A phenylalanine in a loop near the N-terminus marks this site on HigB1, a probable endoribonuclease of Mycobacterium tuberculosis. The binder is an antibody Fv whose heavy chain (HC) and light chain (LC) both touch that residue. All structures and binding outcomes here are computational estimates, and none has been measured.

Target: MPPPDPAAMGTWKFFRASVDGRPVFKKEFDKLPDQARAALIVLMQRYLVGDLAAGSIKPIRGDILELRWHEANNHFRVLFFRWGQHPVALTAFYKNQQKTPKTKIETALDRQKIWKRAFGDTPPI

Starting binder: VH: QVQLVQSGAEVKKPGASVKVSCKASGYTFTGYAMHWVRQAPGQGLEWIGYILPPFDSRYYNQKFKNRVTMTRDTSTSTAYMELSRLRSEDTAVYYCARDLNGAGEWYDGIGIWGQGTTLTVSS VL: DIQMTQSPSSLSASVGDRVTITCKASQSLLWFINNEFNWYQQKPGKAPKLLIYAASNLQSGVPSRFSGSGSGTDFTLTISPVQAEDFATYYCQQSDKDPLTFGAGTKLELK

Structure prediction before any mutation:
């Protein structure tokens, strides 16, 4: 599994657009426990500078990546993709399952399509 | 240069409706949310809602939810706000205003403002 | 809804003074790594103008005599030194939760 691109000096973008206009990723992320949110923020910032431990990122499907953190048997995930130098956070969730649920993967793929339709396949120069 | 140009002043009677337009230029219209904010004479600012690109996604302040409709025409880069069942307390200046950053950005400041449209609601 | 409490409601100052305006949010505005908090200036008959975003970042074209500070619930706008063109009304605003809300405003008047 290749490492994430450490040269991306971008900023995290967050999937916000939905049919009802609510900030979808922010709502999902805010439902996670305080400790998980704090840990994921640290990992997300370390991603930007290429300073993640092996196993923190896993390819899921297509160009969707999974940022991973856990405490005991409680697993917390952010699904994202690379949009030029910018990682785009698509969904955040808790799981207590062996593997990422199909519905979360499908949600991330749908949101990626929506993002690219709205803003293009790559950021404006 | 980014500009938001709003339609002219309106005078309406109670119970009527008003539709204010906001023509955008100088940026990719569908890449940024458009807010509507009002200010009654001598009062502060009150957020009405926003419409998000490229879908017709809208979020209204609950205070206005049953009376406001926000739309847009991407072919003319124009946003609209319609307020129905007008009352005298709807007398205000209505501003359209673009998000500071694009629709996928982390924080939502309100960056560029239109010149305002004065609405007077009186008998 | 997040309530934004500005103080003072008005103040008088002379050109050259240091002025401080405060704003308190009814809950923390910190999300991810930024405070979702902004300052605006409005002159009579004009639209508001963004001064400070994310609590402390100066918007392009805004003079360095304006500065913002604070985090969480307590925020401060400082103008030093006050200039003739700074007599206006100042509003704080939060972007953390819908509906977006503004403070009631602080009118800065020439003494």
């Amino acid at each position: 599994m290749p490492p994430p691109d450490p040269a991306a000096m971008g900023t995290w973008k967050f999937f916000r657009a939905s049919v009802d206009g609510r900030p979808v990723f922010k709502k999902e992320f805010d439902k996670l426990p305080d400790q998980a949110r704090a840990a994921l923020i640290v990992l997300m910032q370390r991603y930007l500078v290429g300073d993640l431990a092996a196993g923190s990122i896993k390819p899921i499907r297509g160009d969707i990546l999974e940022l991973r953190w856990h405490e005991a048997n409680n697993h917390f995930r952010v699904l994202f993709f690379r949009w030029g130098q910018h990682p785009v956070a698509l969904t955040a969730f808790y799981k207590n399952q062996q593997k990422t649920p199909k519905t979360k993967i499908e949600t991330a793929l749908d949101r990626q399509k929506i993002w690219k339709r709205a803003f293009g396949d790559t950021p404006p120069i | 240069q980014v500009q938001l140009v709003q339609s002219g002043a309106e005078v309406k009677k109670p119970g009527a409706s008003v539709k204010v337009s906001c023509k955008a230029s100088g940026y990719t219209f569908t890449g940024y949310a458009m807010h509507w904010v009002r200010q009654a004479p001598g009062q502060g600012l009150e957020w009405i809602g926003y419409i998000l690109p490229p879908f017709d996604s809208r979020y209204y302040n609950q205070k206005f939810k049953n009376r406001v409709t926000m739309t847009r025409d991407t072919s003319t880069s124009t946003a609209y706000m319609e307020l129905s069942r007008l009352r005298s307390e709807d007398t205000a200046v209505y501003y359209c205003a673009r998000d500071l950053n694009g629709a996928g950005e982390w924080y939502d400041g309100i960056g560029i403002w239109g010149q305002g449209t004065t609405l007077t609601v009186s008998s | 809804d997040i309530q934004m409490t500005q103080s003072p409601s008005s103040l008088s100052a002379s050109v050259g003074d240091r002025v401080t305006i405060t704003c308190k949010a009814s809950q923390s505005l910190l999300w991810f790594i930024n405070n979702e908090f902004n300052w605006y200036q409005q002159k009579p008959g004009k639209a508001p103008k963004l001064l400070i975003y994310a609590a402390s970042n100066l918007q392009s074209g805004v003079p360095s005599r304006f500065s913002g500070s604070g985090s969480g619930t307590d925020f401060t706008l400082t103008i030093s030194p006050v200039q003739a063109e700074d007599f206006a009304t100042y509003y704080c605003q939060q972007s953390d939760k819908d509906p977006l809300t503004f403070g009631a405003g602080t009118k800065l008047e020439l003494k």

Numbering is sequential along each chain. Binder residues carry HC or LC, and unprefixed residues belong to the target. Each step mutates the parent sequence, the best design so far.

## Step 1: Tryptophans in CDR-H2

With HC Y to W at position 50 and L to W at 52, the predicted hold on the target probably loosens. HC W52 reaches R16, A17 and F119, where leucine only grazes R16. However, HC W50 forfeits a hydrogen bond to the G21 backbone, and HC D108 loses its salt bridge to R16. These losses may outweigh the added packing.

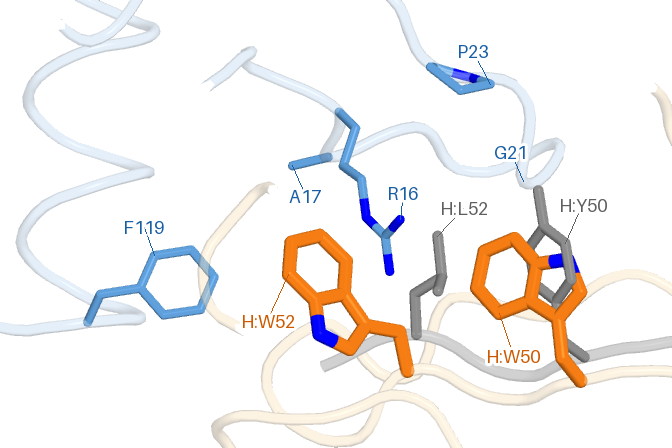
HC L to W at 52 and Y to W at 50 near R16, A17, G21 and F119, with old side chains gray, new ones orange and target residues blue. Throughout, dashed lines are the polar contacts of just the one model drawn; only those that persist from model to model count as bonds in the text.

## Step 2: Isoleucine in CDR-H3

The variant with HC W to I at position 106 is predicted to bind worse. Isoleucine keeps the F14 contact and adds P23 and K26, but the bridge from HC D108 to R16 disappears. A branched side chain may be a poor substitute for the broad indole ring.

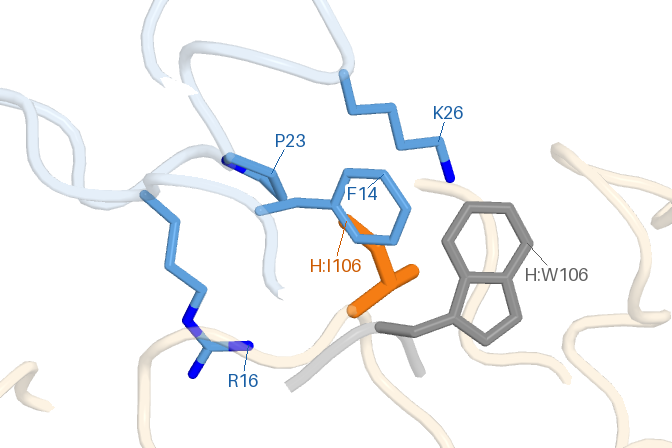
HC W to I at 106 beside F14, R16, P23 and K26.

## Step 3: CDR-H2 and CDR-L1

Introduced together, HC Y to W at position 50, HC P to S at 53 and LC W to Y at 31 are a large setback for predicted binding. In the parent sequence, LC W31 lies against F14, K26 and F29 and hydrogen-bonds to D30. The variant cannot be placed reliably, so its contacts are unknown.

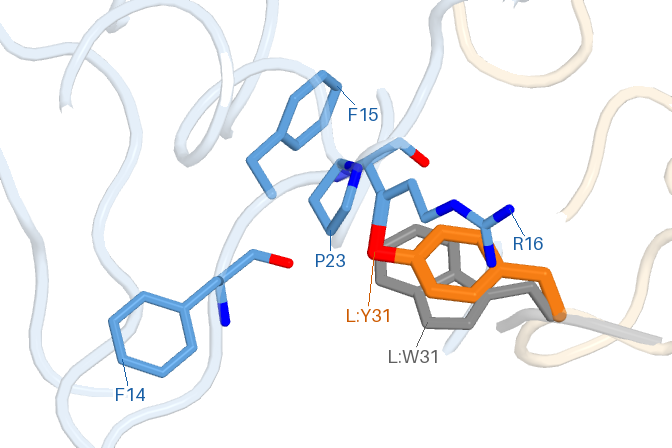
LC W to Y at 31 with F14, F15, R16 and P23, the old binder overlaid on the new pose.

## Step 4: Amides for aromatics

HC Y to N at position 59, with LC W to Q at 31 and I to Y at 33, amounts to a large predicted loss. No dependable pose emerges. The amides plausibly lack the surface that HC Y59 offers R22 and that LC W31 offers F14 and F29.

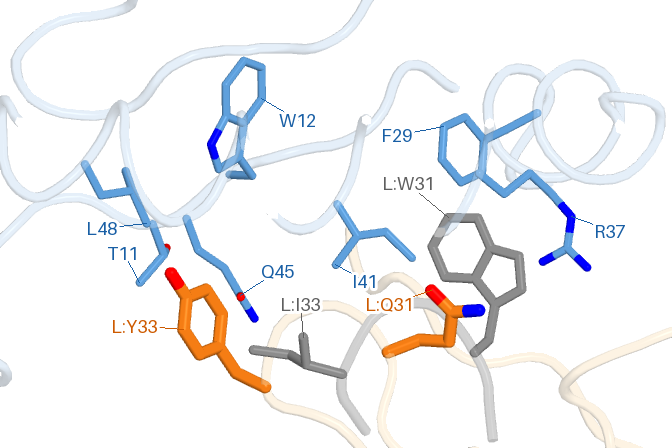
LC W to Q at 31 and I to Y at 33 with W12, F29, I41 and Q45.

## Step 5: Phenylalanine in CDR-H3

HC A to F at position 103 yields a tighter binder in the model. Both side chains contact F119, but the ring presumably buries more of this hydrophobic helix residue. HC F55 also gains contact with S18. The mutation enters the parent sequence.

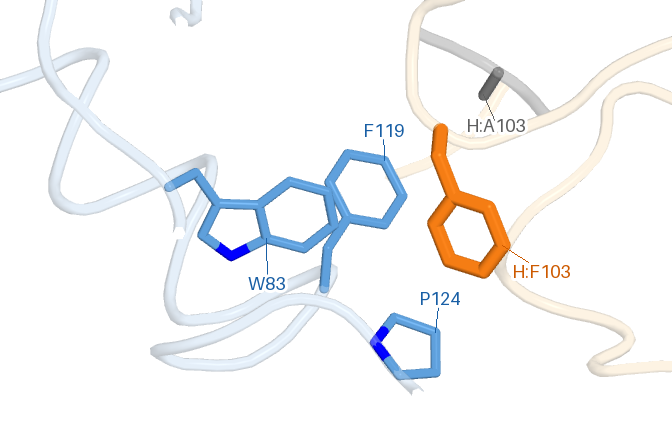
HC A to F at 103 near W83, F119 and P124, the old binder overlaid on the new pose.

## Step 6: Exchanging rings

With HC Y to W at position 59 and LC W to Y at 31, the predicted hold loosens greatly, leaving no trustworthy pose. In the parent sequence, HC Y59 touches G21, while LC W31 spans F14, F25 and K26 and bonds to D30. Tyrosine may be unable to combine that packing and bonding, although neither mutation is tested alone.

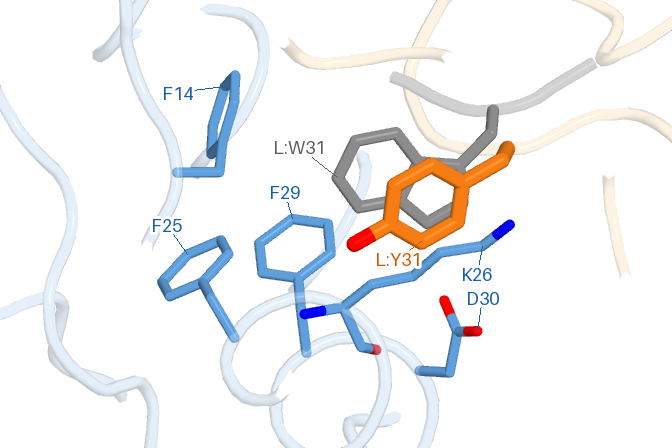
LC W to Y at 31 with F14, F25, K26, F29 and D30.

## Step 7: Polar side chains

The variant with HC P to Q at position 53, S to T at 57 and W to Q at 106 is predicted to bind about the same and is not retained. Threonine preserves the hydrogen bond to the S18 backbone and adds contact with G21. Glutamine keeps F14 but releases R16, P23 and K26, perhaps offset by a new hydrogen bond from HC Y50 to R16.

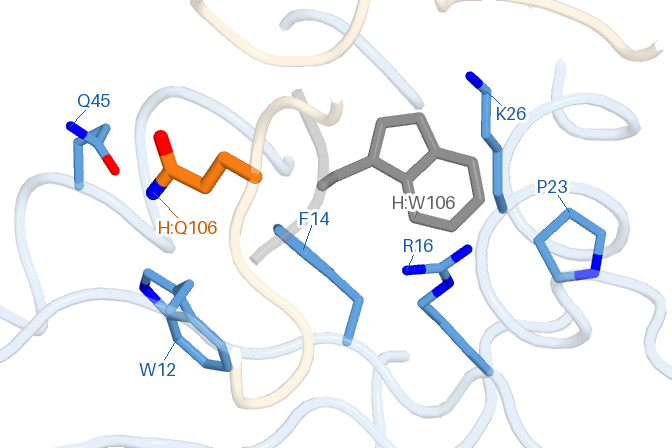
HC W to Q at 106 with F14, R16, P23 and K26.

## Step 8: Tyrosines on both chains

Introduced together, HC F to Y at position 55, LC W to Y at 31 and LC F to Y at 32 are a severe predicted setback. The pose is unresolved. In the parent sequence, HC F55 meets V19 and I114, and LC F32 nestles among W12, F14, I41 and M44. Burying hydroxyls there could add to any cost of replacing LC W31.

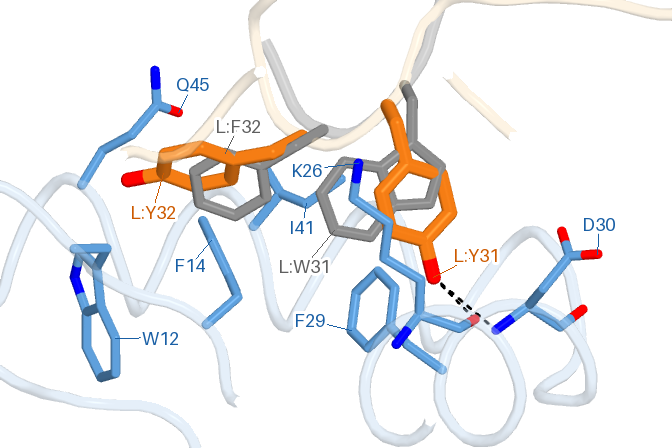
LC F to Y at 32 and W to Y at 31 with W12, F14, D30 and I41.

## Step 9: Redistributing bulk

HC G to Y at position 104 with LC W to A at 31 is a large loss for computed binding, with no credible pose. Alanine removes the indole's packing and its bond to D30. Tyrosine might also disturb the main-chain hydrogen bond between HC G104 and F14.

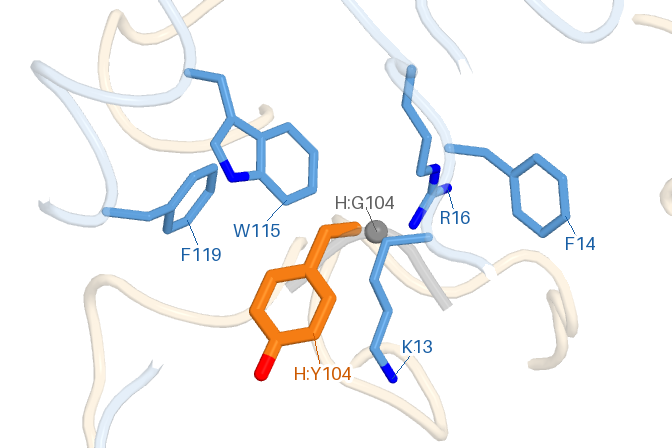
HC G to Y at 104 with K13, F14, R16, W115 and F119.

## Step 10: A CDR-H2 proline

HC P to Y at position 53 yields a binder predicted to match the parent sequence, which stands. Proline only brushes A17, and tyrosine only brushes A17 and F119, suggesting a peripheral position.

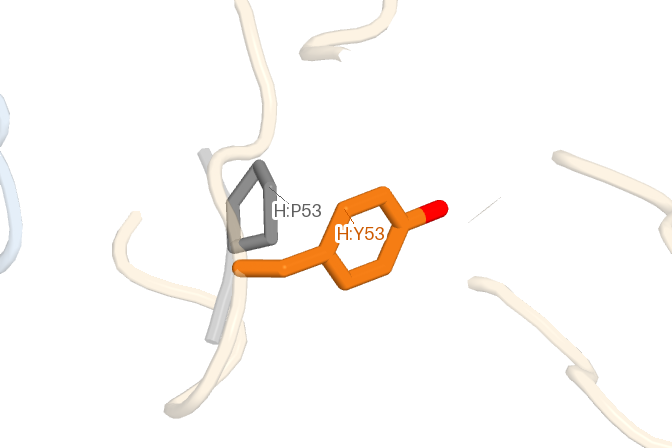
HC P to Y at 53, with no target residue near enough to draw.

## Step 11: Light-chain hydrophobes

With LC F to I at position 32, I to L at 33 and D to W at 98, the modelled hold is essentially unchanged. LC I32 still meets F14, I41 and M44, and LC L33 keeps Q45. LC W98 adds packing against P23 and K26, while HC F103 loses F119. Gains and losses appear to balance, and the mutations are not kept.

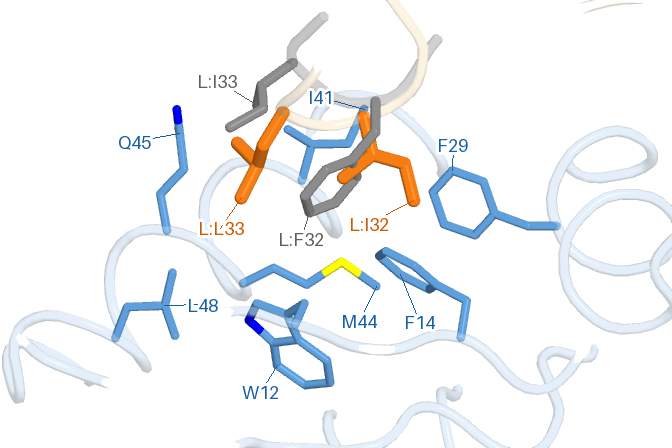
LC F to I at 32 and I to L at 33 with F14, I41, M44 and Q45.

## Step 12: A charge and hydroxyls

The variant with HC P to Y at position 54, HC W to E at 106 and LC F to Y at 32 is expected to bind worse. HC Y54 exchanges A118 for I114 and a hydrogen bond to R117. Glutamate retains only F14, and LC Y32 loses Q45. Placing a charge and a hydroxyl against nonpolar surface may be the cost.

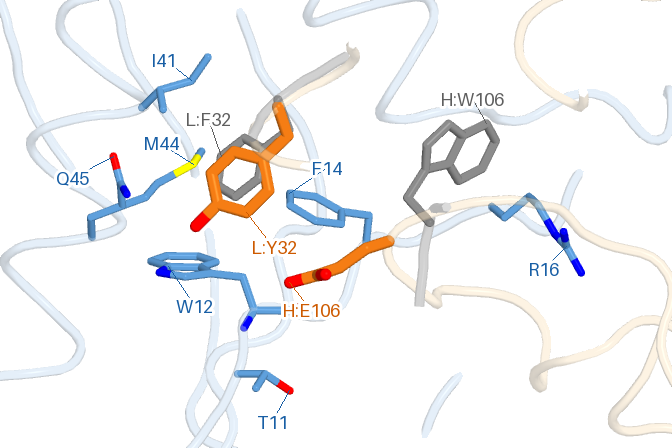
LC F to Y at 32 and HC W to E at 106 with W12, F14, R16 and I41.

## Step 13: Neighbours in CDR-H3

Introduced together, HC G to A at position 104, E to S at 105 and W to Y at 106 are neutral for predicted binding. The main-chain bond to F14 and the salt bridge to K13 give way to bonds from the binder's backbone to R16. HC Y106 also hydrogen-bonds to the backbone of F15, F25 and K26, but HC F55 loses its packing. The arrangements seem equivalent, and the parent sequence stays.

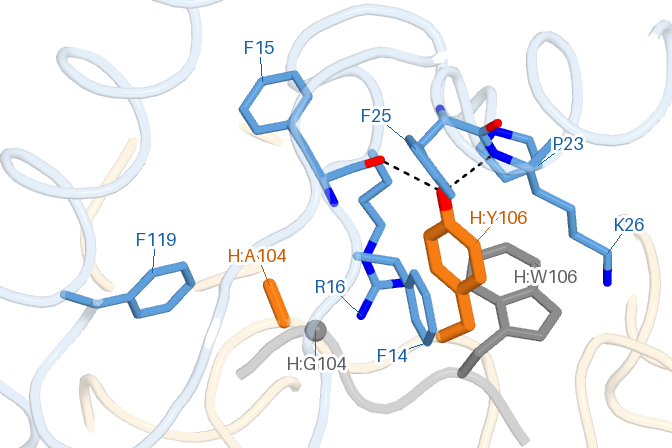
HC W to Y at 106 and G to A at 104 with F14, F15, R16, K26 and F119.

## Step 14: Larger rings in CDR-L1

HC Y to L at position 59, with LC F to W at 32 and I to Y at 33, is a predicted loss. HC L59 touches R22 instead of G21, LC W32 trades Q45 for F29, and LC Y33 keeps Q45. Meanwhile HC F55 leaves I114 and HC W106 leaves R16 and K26, so the added bulk may displace the heavy chain.

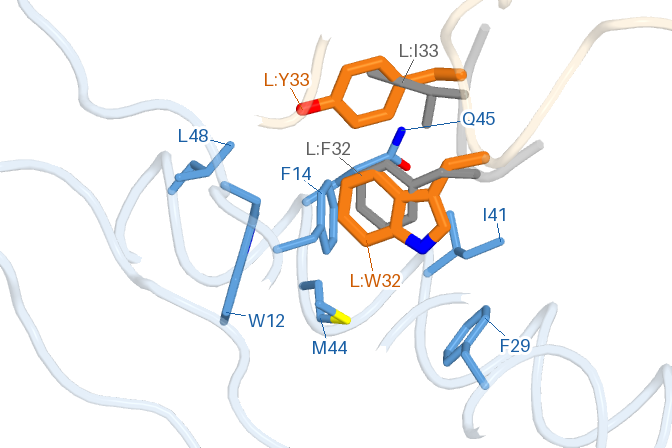
LC F to W at 32 and I to Y at 33 with W12, F14, F29 and Q45.

## Step 15: CDR-H2 and CDR-L3

HC P to K at position 54, HC S to W at 57 and LC D to Q at 98 yield a far looser predicted binder, with no reliable pose. Tryptophan removes the small hydroxyl side chain bonded to the S18 backbone, and lysine puts a charge where proline meets A118. Either seems a likelier cause than replacing LC D98, which has no persistent contact.

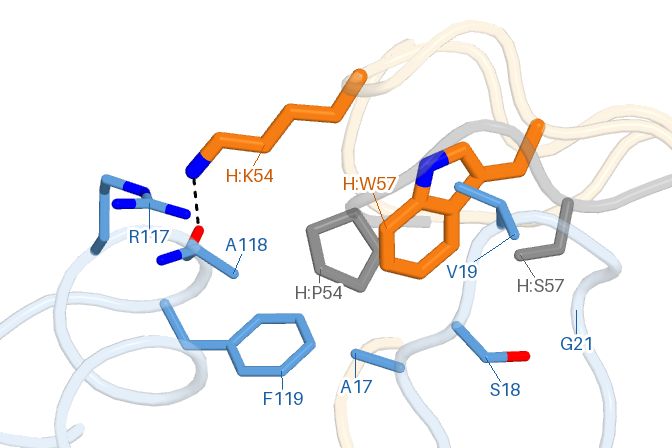
HC S to W at 57 and P to K at 54 with S18, V19, R117 and A118.

## Step 16: Glycine and leucine

With HC P to G at position 54 and I to L at 110, the predicted hold tightens, and both mutations are carried forward. Glycine largely vacates A118, and neighbouring HC F55 gains A118 and F119 while leaving V19. The bridge from HC D108 to R16 is lost, so it appears dispensable. A more flexible loop may let the ring settle onto the helix, though HC L110, which makes no lasting contact, could act indirectly.

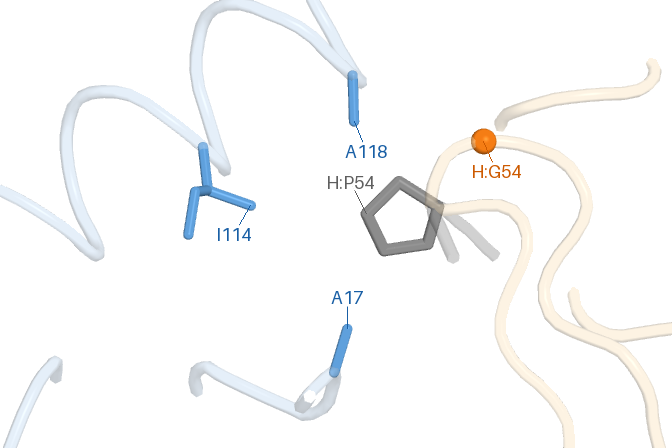
HC P to G at 54 near A17, I114 and A118.

## Step 17: Changes across three loops

The variant with HC G to Y at position 31, HC R to T at 58 and LC D to N at 96 is predicted to bind slightly better and is retained. Tyrosine covers F119 and P124, where glycine scarcely reaches F119. HC position 58 remains marginal, and LC N96 replaces a salt bridge to K26 with a hydrogen bond while keeping its backbone bond. The new ring is a plausible contributor but is not tested alone.

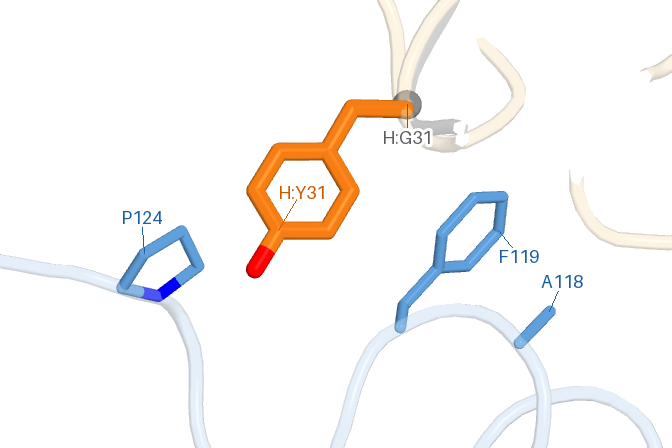
HC G to Y at 31 beside A118, F119 and P124.

## What the site favors

The best design combines steps 5, 16 and 17 and is predicted to bind far better than the start.

Final binder: VH: QVQLVQSGAEVKKPGASVKVSCKASGYTFTYYAMHWVRQAPGQGLEWIGYILPGFDSTYYNQKFKNRVTMTRDTSTSTAYMELSRLRSEDTAVYYCARDLNGFGEWYDGLGIWGQGTTLTVSS VL: DIQMTQSPSSLSASVGDRVTITCKASQSLLWFINNEFNWYQQKPGKAPKLLIYAASNLQSGVPSRFSGSGSGTDFTLTISPVQAEDFATYYCQQSNKDPLTFGAGTKLELK

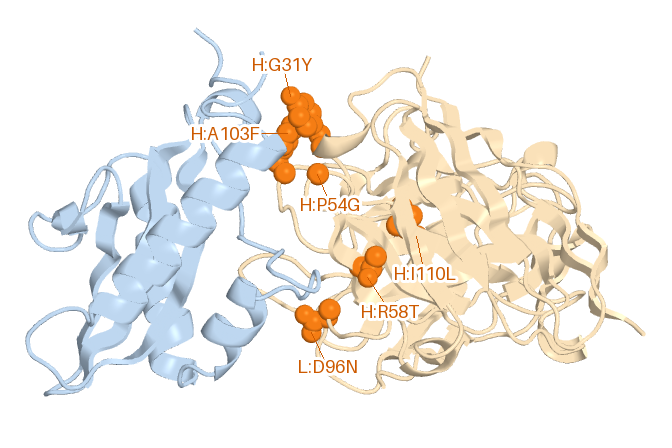
The final complex, with the target pale blue, the binder pale orange and side chains that differ from the start as orange spheres.

The predictions favor covering two hydrophobic patches. Around F14, they favor tryptophan at LC 31, which also bonds to D30, and a moderately sized nonpolar residue, phenylalanine or possibly isoleucine, at LC 32. HC 106 suits a broad aromatic against R16, P23 and K26, although glutamine is tolerated in one combination. Around F119, they favor rings at HC 31, 55 and 103, with glycine at HC 54. In the final model HC F103 also reaches W83, W115 and P124.

Polar contacts complete the interface. The hydroxyls of HC Y50 and HC S57 engage the target backbone, while acidic HC D99, HC E105 and LC E36 pair with R16, K13 and K26, respectively.

Above all, the predictions discourage replacing LC W31: every variant lacking it fares far worse, though each carries other mutations. They also disfavor isoleucine at HC 106 and, on the weaker evidence of combined mutations, glutamate there, tyrosine or tryptophan at LC 32, and tryptophan at HC 50 or 57.